The target is an acetyltransferase from Gammaproteobacteria.

Target sequence: MSKCAILGASGHGKVIAEIAELNGYNSICFFDDRWPEVSQVAHWQVIGTTKQLLENCSCFDAVIVAIGHNQTRIEKQSLLSQKGAHFPTFTHPTATVSQYSQIGEGTVVMAGAVINPFSTIGPSCIINTSATIDHDCVLDEGVHISPGANMAGGVHVGVGSWVGIGASVKQLIKIGNYAVIAAGAAVTRDVLDEQIVAGVPARPLIIKD

Starting binder sequence: GDEKEAERLAKRMIRAEAAMDGFDLDEESQDFLNERFKDEEVKKKYVEAFQNGLLDEELIEEFVEALRENAEKR

This is the structural model for those sequences.
Amino acid sequence: MSKCAILGASGHGKVIAEIAELNGYNSICFFDDRWPEVSQVAHWQVIGTTKQLLENCSCFDAVIVAIGHNQTRIEKQSLLSQKGAHFPTFTHPTATVSQYSQIGEGTVVMAGAVINPFSTIGPSCIINTSATIDHDCVLDEGVHISPGANMAGGVHVGVGSWVGIGASVKQLIKIGNYAVIAAGAAVTRDVLDEQIVAGVPARPLIIKD
Amino acid sequence: GDEKEAERLAKRMIRAEAAMDGFDLDEESQDFLNERFKDEEVKKKYVEAFQNGLLDEELIEEFVEALRENAEKR
Repeated sequence: MSKCAILGASGHGKVIAEIAELNGYNSICFFDDRWPEVSQVAHWQVIGTTKQLLENCSCFDAVIVAIGHNQTRIEKQSLLSQKGAHFPTFTHPTATVSQYSQIGEGTVVMAGAVINPFSTIGPSCIINTSATIDHDCVLDEGVHISPGANMAGGVHVGVGSWVGIGASVKQLIKIGNYAVIAAGAAVTRDVLDEQIVAGVPARPLIIKD
Repeated sequence: GDEKEAERLAKRMIRAEAAMDGFDLDEESQDFLNERFKDEEVKKKYVEAFQNGLLDEELIEEFVEALRENAEKR
């Protein structure tokens, strides 16, 4: 019986649990830092916190971090990897993934997603429902491409950046680290580290502190 | 020191979520965000949650709804 531990008892976690089952994992246990106050999600049980998972990750054939916040997901995967946890790539059977692409450990590829040839996807990414990653893209660690977002050819997305639902990114654009592309934005110019951009065409939000 | 950085990052998470909701975070909305963080109870709630890894989607969305309500009053 192949056992999978999922860190994050949320809606995202439920979607990942189904993908894990479709990938042949018959026994799924959740972990969440709200345990024991959160003790189940749907029909699956929550049996500990990050601490319990760190102490027991050798009991599982696979571990995946189902936390939406990119920096947190990166950090949790790093800690668990240091303890020897195994992070496969989870791909929904209906995703179209080129044989010429590379996908890092702990990345999840959701239903209907497309990853075209010669793209490199880093570890701990979320390639969400029906997202498209065209040819020759490079996504660094911990990137989240939200449902229905479209990355044209040759796009680079830096560490921990979040591309919003339905956003479109023009070919050859460079998006920096920890950038945020708002829902529905049309990105036609490079985006700097930590920028938030929105609109059609996308423009930077000027941060006022 | 570290509390100022934690506050900056908590505010950033709120701004990011507002962007994902399609909310126009204009200058007046940013003033509201900054004024709310002057309230010691608000600051303590969000900064401690961030520092303890407990600043989740529900808590962030609670703040974004306050931003939306404020914008609707204008």

All structures and binding effects here are computed, and none has been measured experimentally.

What does K11A, in the binder's first helix, do to binding?

Prediction: Computed binding goes down sharply. K11 only grazes target D209, and alanine makes no lasting contact. Binder R15 also loses its hydrogen bond to the target K208 backbone, and binder N34 leaves target D209. The lysine's charge may help hold this acidic end of the target in place.

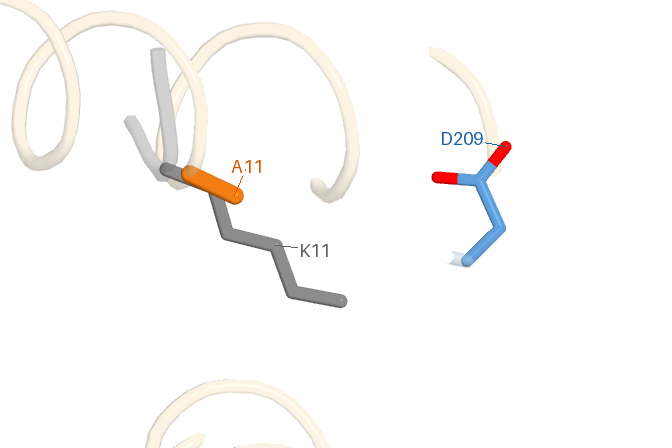
K11A beside target D209, with the old side chain gray, the new one orange and target residues blue. Throughout, dashed lines are the polar contacts of just the one model drawn; some don't hold up in repeat predictions, and the text doesn't count them.

How does A16V/A19Y/M20Y, all in the first helix, compare with the parent sequence?

Prediction: The modelled interaction gets much weaker. V16 adds target I196 to its contacts with W162 and V180, and Y20 adds target A183. Y19 shifts from target A182 to A198 and L205, giving up a backbone hydrogen bond with A183. Together, the larger side chains may keep the helix from seating closely.

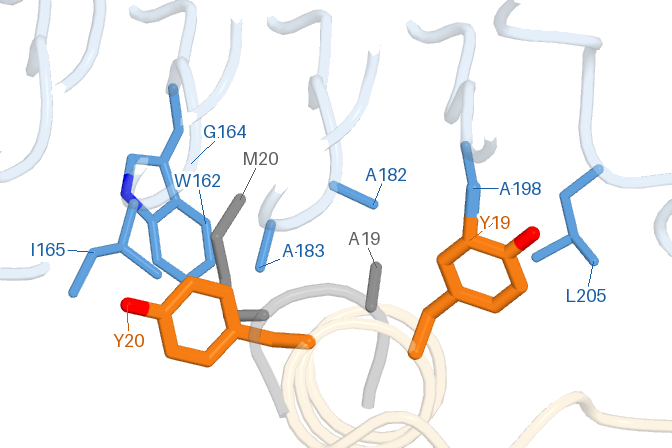
M20Y and A19Y with target W162, G164, I165, A182, A183, A198 and L205.

What follows from M20S/E27D, which shortens a side chain in each of the first two helices?

Prediction: Predicted affinity falls. S20 still touches target W162 but no longer reaches G164, while D27 stays against target K208 without the glutamate's salt bridge. Lost reach at either position could be responsible.

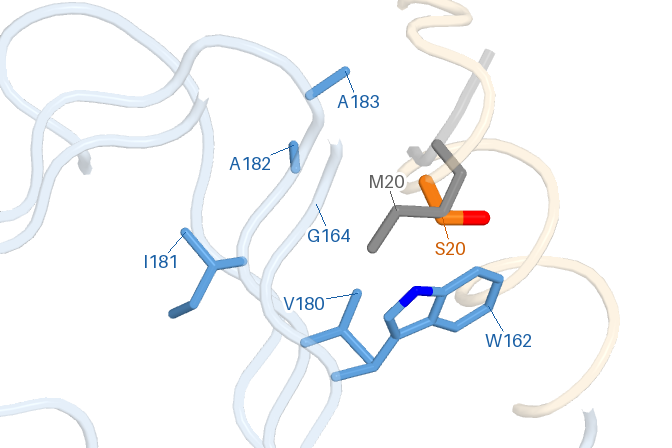
M20S with target W162, G164 and V180 through A183.

How does R8E/L25I/Q30E fare?

Prediction: Computed binding drops steeply, and the mutant has no reliable bound arrangement, so its contacts are unknown. In the parent sequence, first-helix R8 forms a salt bridge with target E194, loop residue L25 rests on target L205, and second-helix Q30 hydrogen-bonds to the target backbone at I206 and K208. Charge reversal opposite E194 is a plausible but unproven cause.

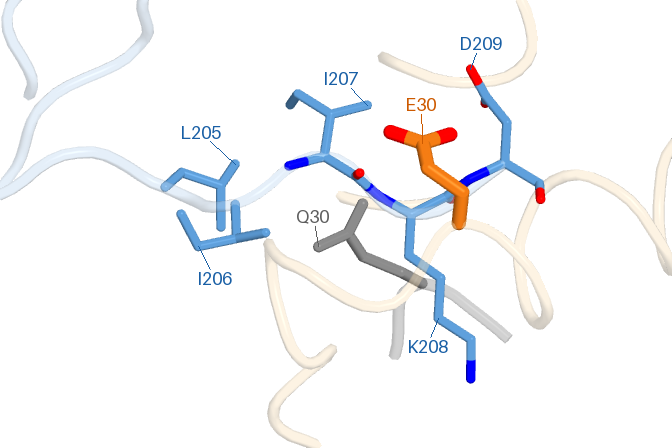
Q30E, laid onto the parent sequence's pose, with target L205 through D209.

What happens with R15A/E17F in the first helix?

Prediction: Predicted affinity falls a long way. A15 still meets target I207 but loses the arginine's salt bridge to D209 and hydrogen bond to the K208 backbone. F17 leans on target W162, which E17 merely brushed, while binder A16 loses that contact. The added aromatic packing apparently cannot offset these losses.

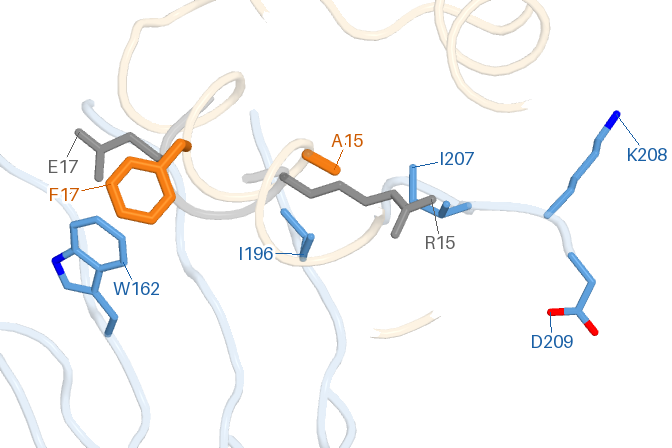
R15A and E17F with target W162, I196, I207, K208 and D209.

What is the effect of R15M/E27I, which exchanges charged residues for hydrophobic ones?

Prediction: The modelled interaction gets weaker. M15 and I27 remain against target I207 and K208, respectively, but both positions lose their salt bridges, and position 15 its hydrogen bond. Binder Q30 also packs less against those target residues. Nonpolar contact alone seems a poor substitute along this charged tail.

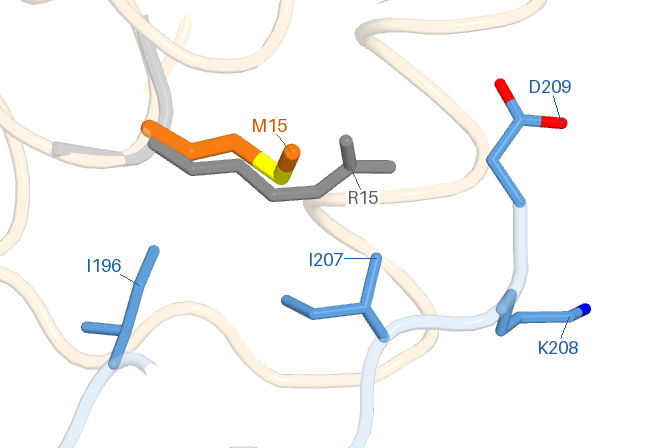
R15M with target I196, I207, K208 and D209.

Where does the first-helix mutant R8Y/E17Y/M20Q stand?

Prediction: Computed binding goes down. Y8 gives up the salt bridge to target E194, and Y17 settles against target W162. Q20 keeps the methionine's contact with W162 and adds hydrogen bonds to the target backbone at I181 and A183. The missing salt bridge may outweigh these gains, though the replacements cannot be separated.

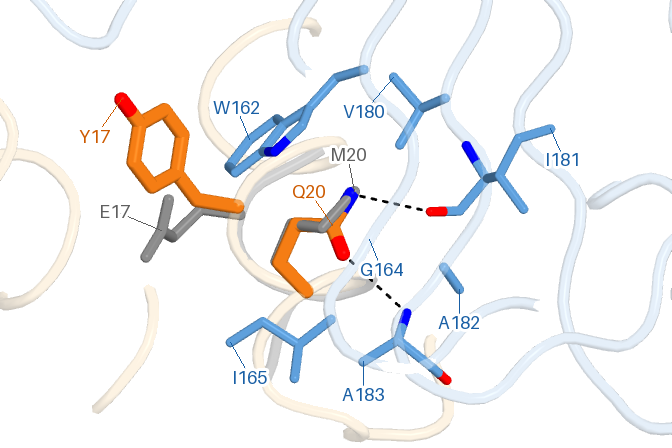
M20Q and E17Y with target W162, G164, I165 and V180 through A183.

What about M20Q/Q30E/L54K?

Prediction: Predicted affinity rises, and this mutant becomes the parent sequence. Q20 lies against target W162 and A182, again bonding to the I181 and A183 backbone, which methionine's side chain cannot do. E30 keeps its hydrogen bond to target K208, loses the one to I206 and sits near the like-charged D209. K54, in a loop, makes no persistent contact. The glutamine is a plausible contributor, but it is not tested alone.

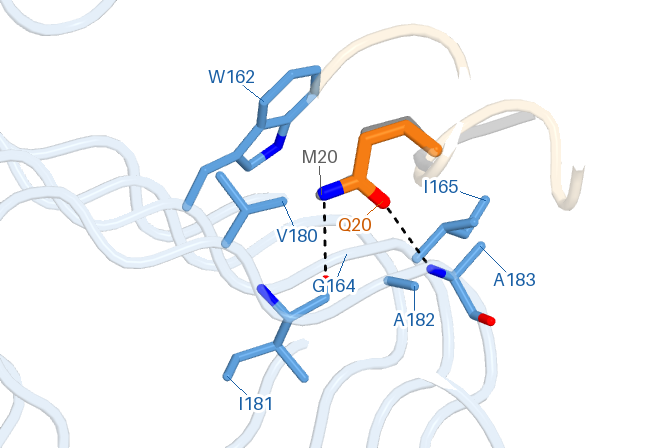
M20Q with target W162, G164, I165 and V180 through A183.

How does the binder respond to S29D in its second helix?

Prediction: The modelled interaction gets stronger, and D29 is carried forward. Neither serine nor aspartate contacts the target steadily, so the effect is presumably indirect. Binder R15 regains a hydrogen bond to the target K208 backbone, lost in the previous step. Binder E30 no longer crowds target D209, and binder D24 takes over from L25 against target L205.

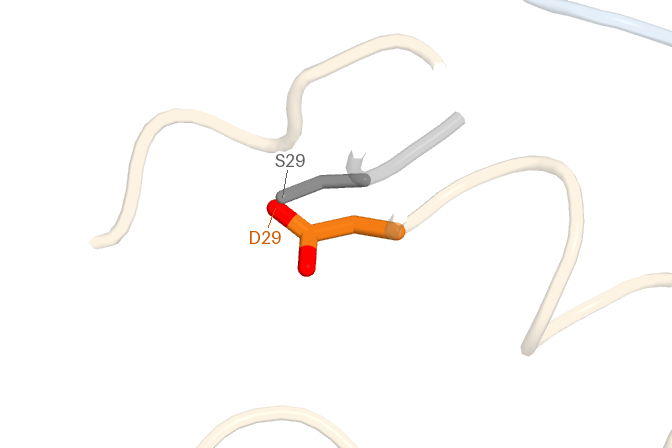
S29D, with no target residue close enough to be drawn.

What does Q20I do in the first helix?

Prediction: Computed binding goes down. Isoleucine touches target W162 and V180 but cannot hydrogen-bond to the I181 and A183 backbone. Binder K11 gains a salt bridge to target D209, while binder R15 loses its bond to K208. This single replacement suggests that glutamine's amide suits the exposed backbone better than a branched hydrocarbon does.

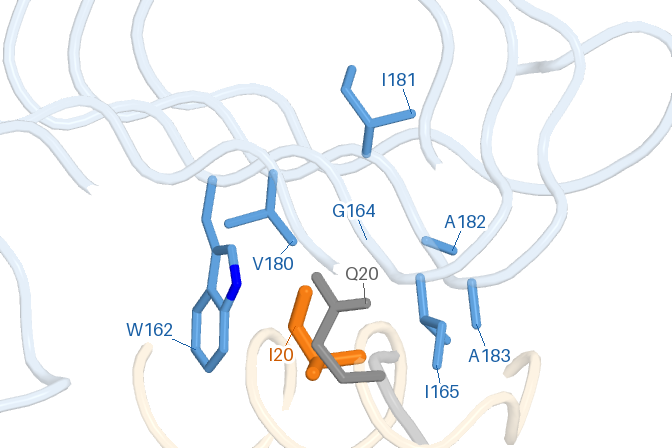
Q20I with target W162, G164, I165 and V180 through A183.

How does E17Q/D24E compare with the parent sequence?

Prediction: Predicted affinity goes up, and both replacements are kept. Q17 skims target W162 just as E17 did. In the loop after the first helix, the longer E24 touches target A198 as well as L205. The benefit could come from that reach, from removing the charge at 17, or from both.

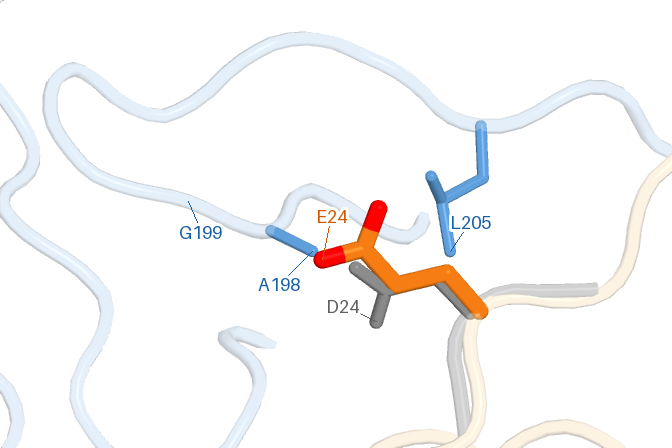
D24E with target A198, G199 and L205.

What comes of N52H in the third helix?

Prediction: Computed binding is essentially unchanged, and the parent sequence retains N52. The asparagine has only a marginal contact with target D33 and histidine has no lasting one, so this position appears peripheral.

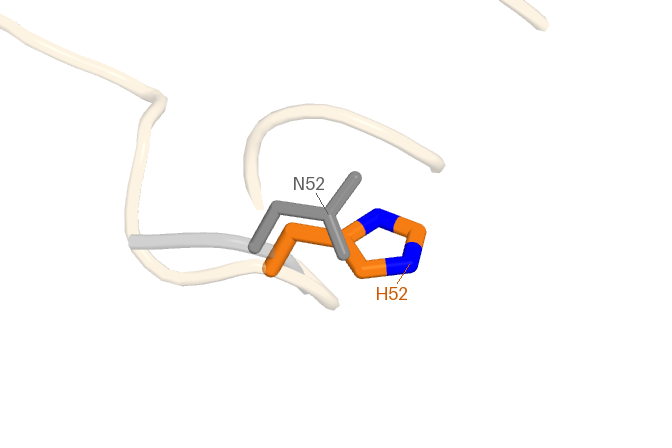
N52H, with no target residue close enough to be drawn.

What does R15A do by itself?

Prediction: The modelled interaction gets far weaker. The arginine's stem lies along target I196 and I207 while its tip binds D209 and the K208 backbone. Alanine hardly reaches the isoleucines and makes neither polar link. Binder A19 and N34 also lose contacts, suggesting that R15 steadies the surrounding interface.

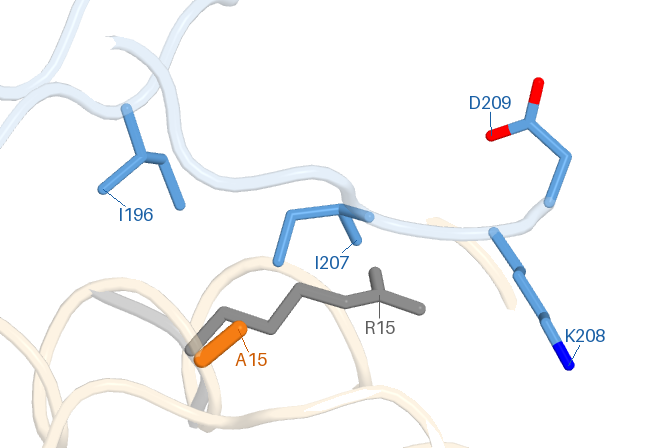
R15A with target I196, I207, K208 and D209.

How does E27L/E30F, in the second helix, fare?

Prediction: Predicted affinity falls sharply. Both new side chains add contact with target I206, but F30 cannot keep the glutamate's hydrogen bond to the K208 backbone, and binder N34 loses its bond there too. The target's tail seems to need polar partners despite its isoleucines.

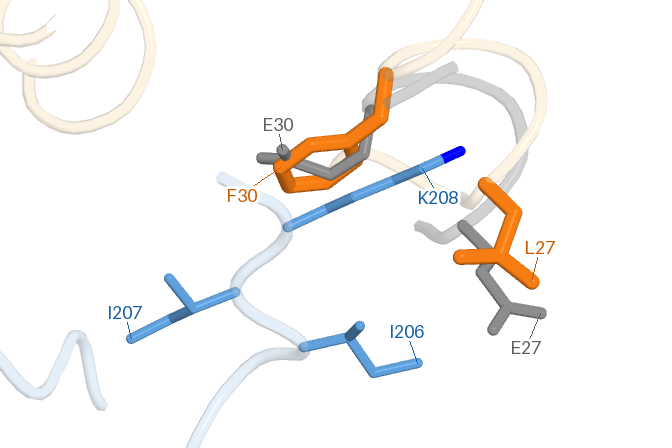
E30F and E27L with target I206, I207 and K208.

What is the outcome of R15W?

Prediction: Computed binding goes down by a large margin. Tryptophan touches target I207 but loses I196, the D209 salt bridge and the K208 hydrogen bond. Binder A16, A19 and E24 shed contacts as well. Bulk apparently cannot stand in for arginine's flexible stem and charged tip.

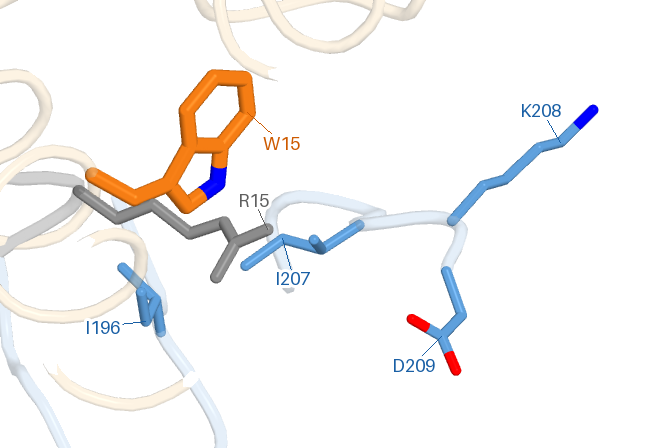
R15W with target I196, I207, K208 and D209.

What happens with M13L/Q20N/K54D?

Prediction: The modelled interaction weakens greatly. L13 preserves the contact with target H69, and D54 loses the lysine's faint contacts with target D33 and R34. The shorter N20 still meets target W162 but bonds to the backbone of I165 instead of I181 and A183. That mismatch in reach may matter, although the other replacements could share the cost.

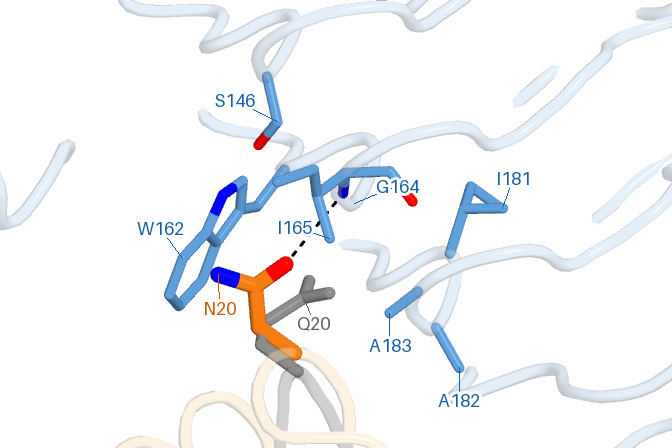
Q20N with target S146, W162, G164, I165, I181, A182 and A183.

The best design overall carries E17Q/M20Q/D24E/S29D/Q30E/L54K. Its predicted affinity is far above that of the starting binder, and its interface is modelled with confidence.

Final binder sequence: GDEKEAERLAKRMIRAQAAQDGFELDEEDEDFLNERFKDEEVKKKYVEAFQNGKLDEELIEEFVEALRENAEKR

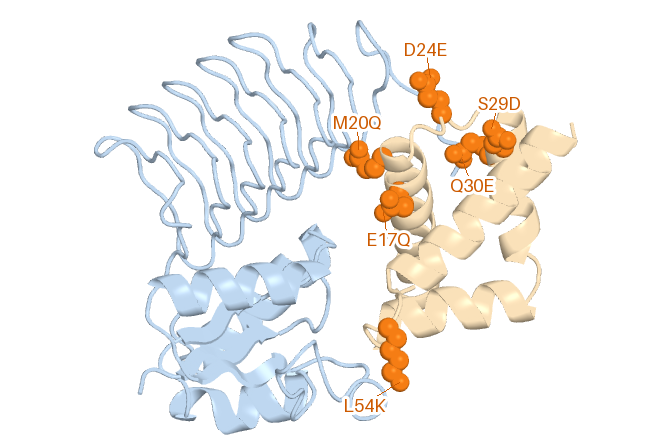
The whole final complex, with the target pale blue, the binder pale orange and side chains that differ from the start shown as orange spheres.

For this target, the predictions favor arginine at binder position 15, spanning target I196 and I207 to reach K208 and D209, with lysine nearby at 11. At 20 they favor glutamine, which lies against target W162 and bonds to the I181 and A183 backbone. Less directly, they support small residues at 16 and 19, facing target W162, V180 and A182, and arginines at 8 and 12, facing target E194.

The favored binder meets target K208 with polar or acidic side chains at 27, 30, 31 and 34, and reaches target A198 and L205 with glutamate at 24. Aspartate at 29 appears to help indirectly, while binder M13 against target H69 and binder D56 paired with target R34 complete the modelled interface.

The predictions argue against removing the first helix's positive charges, crowding its contact face with bulky residues, shortening the side chain at 20, or trading hydrogen bonds and salt bridges for extra hydrophobic contact.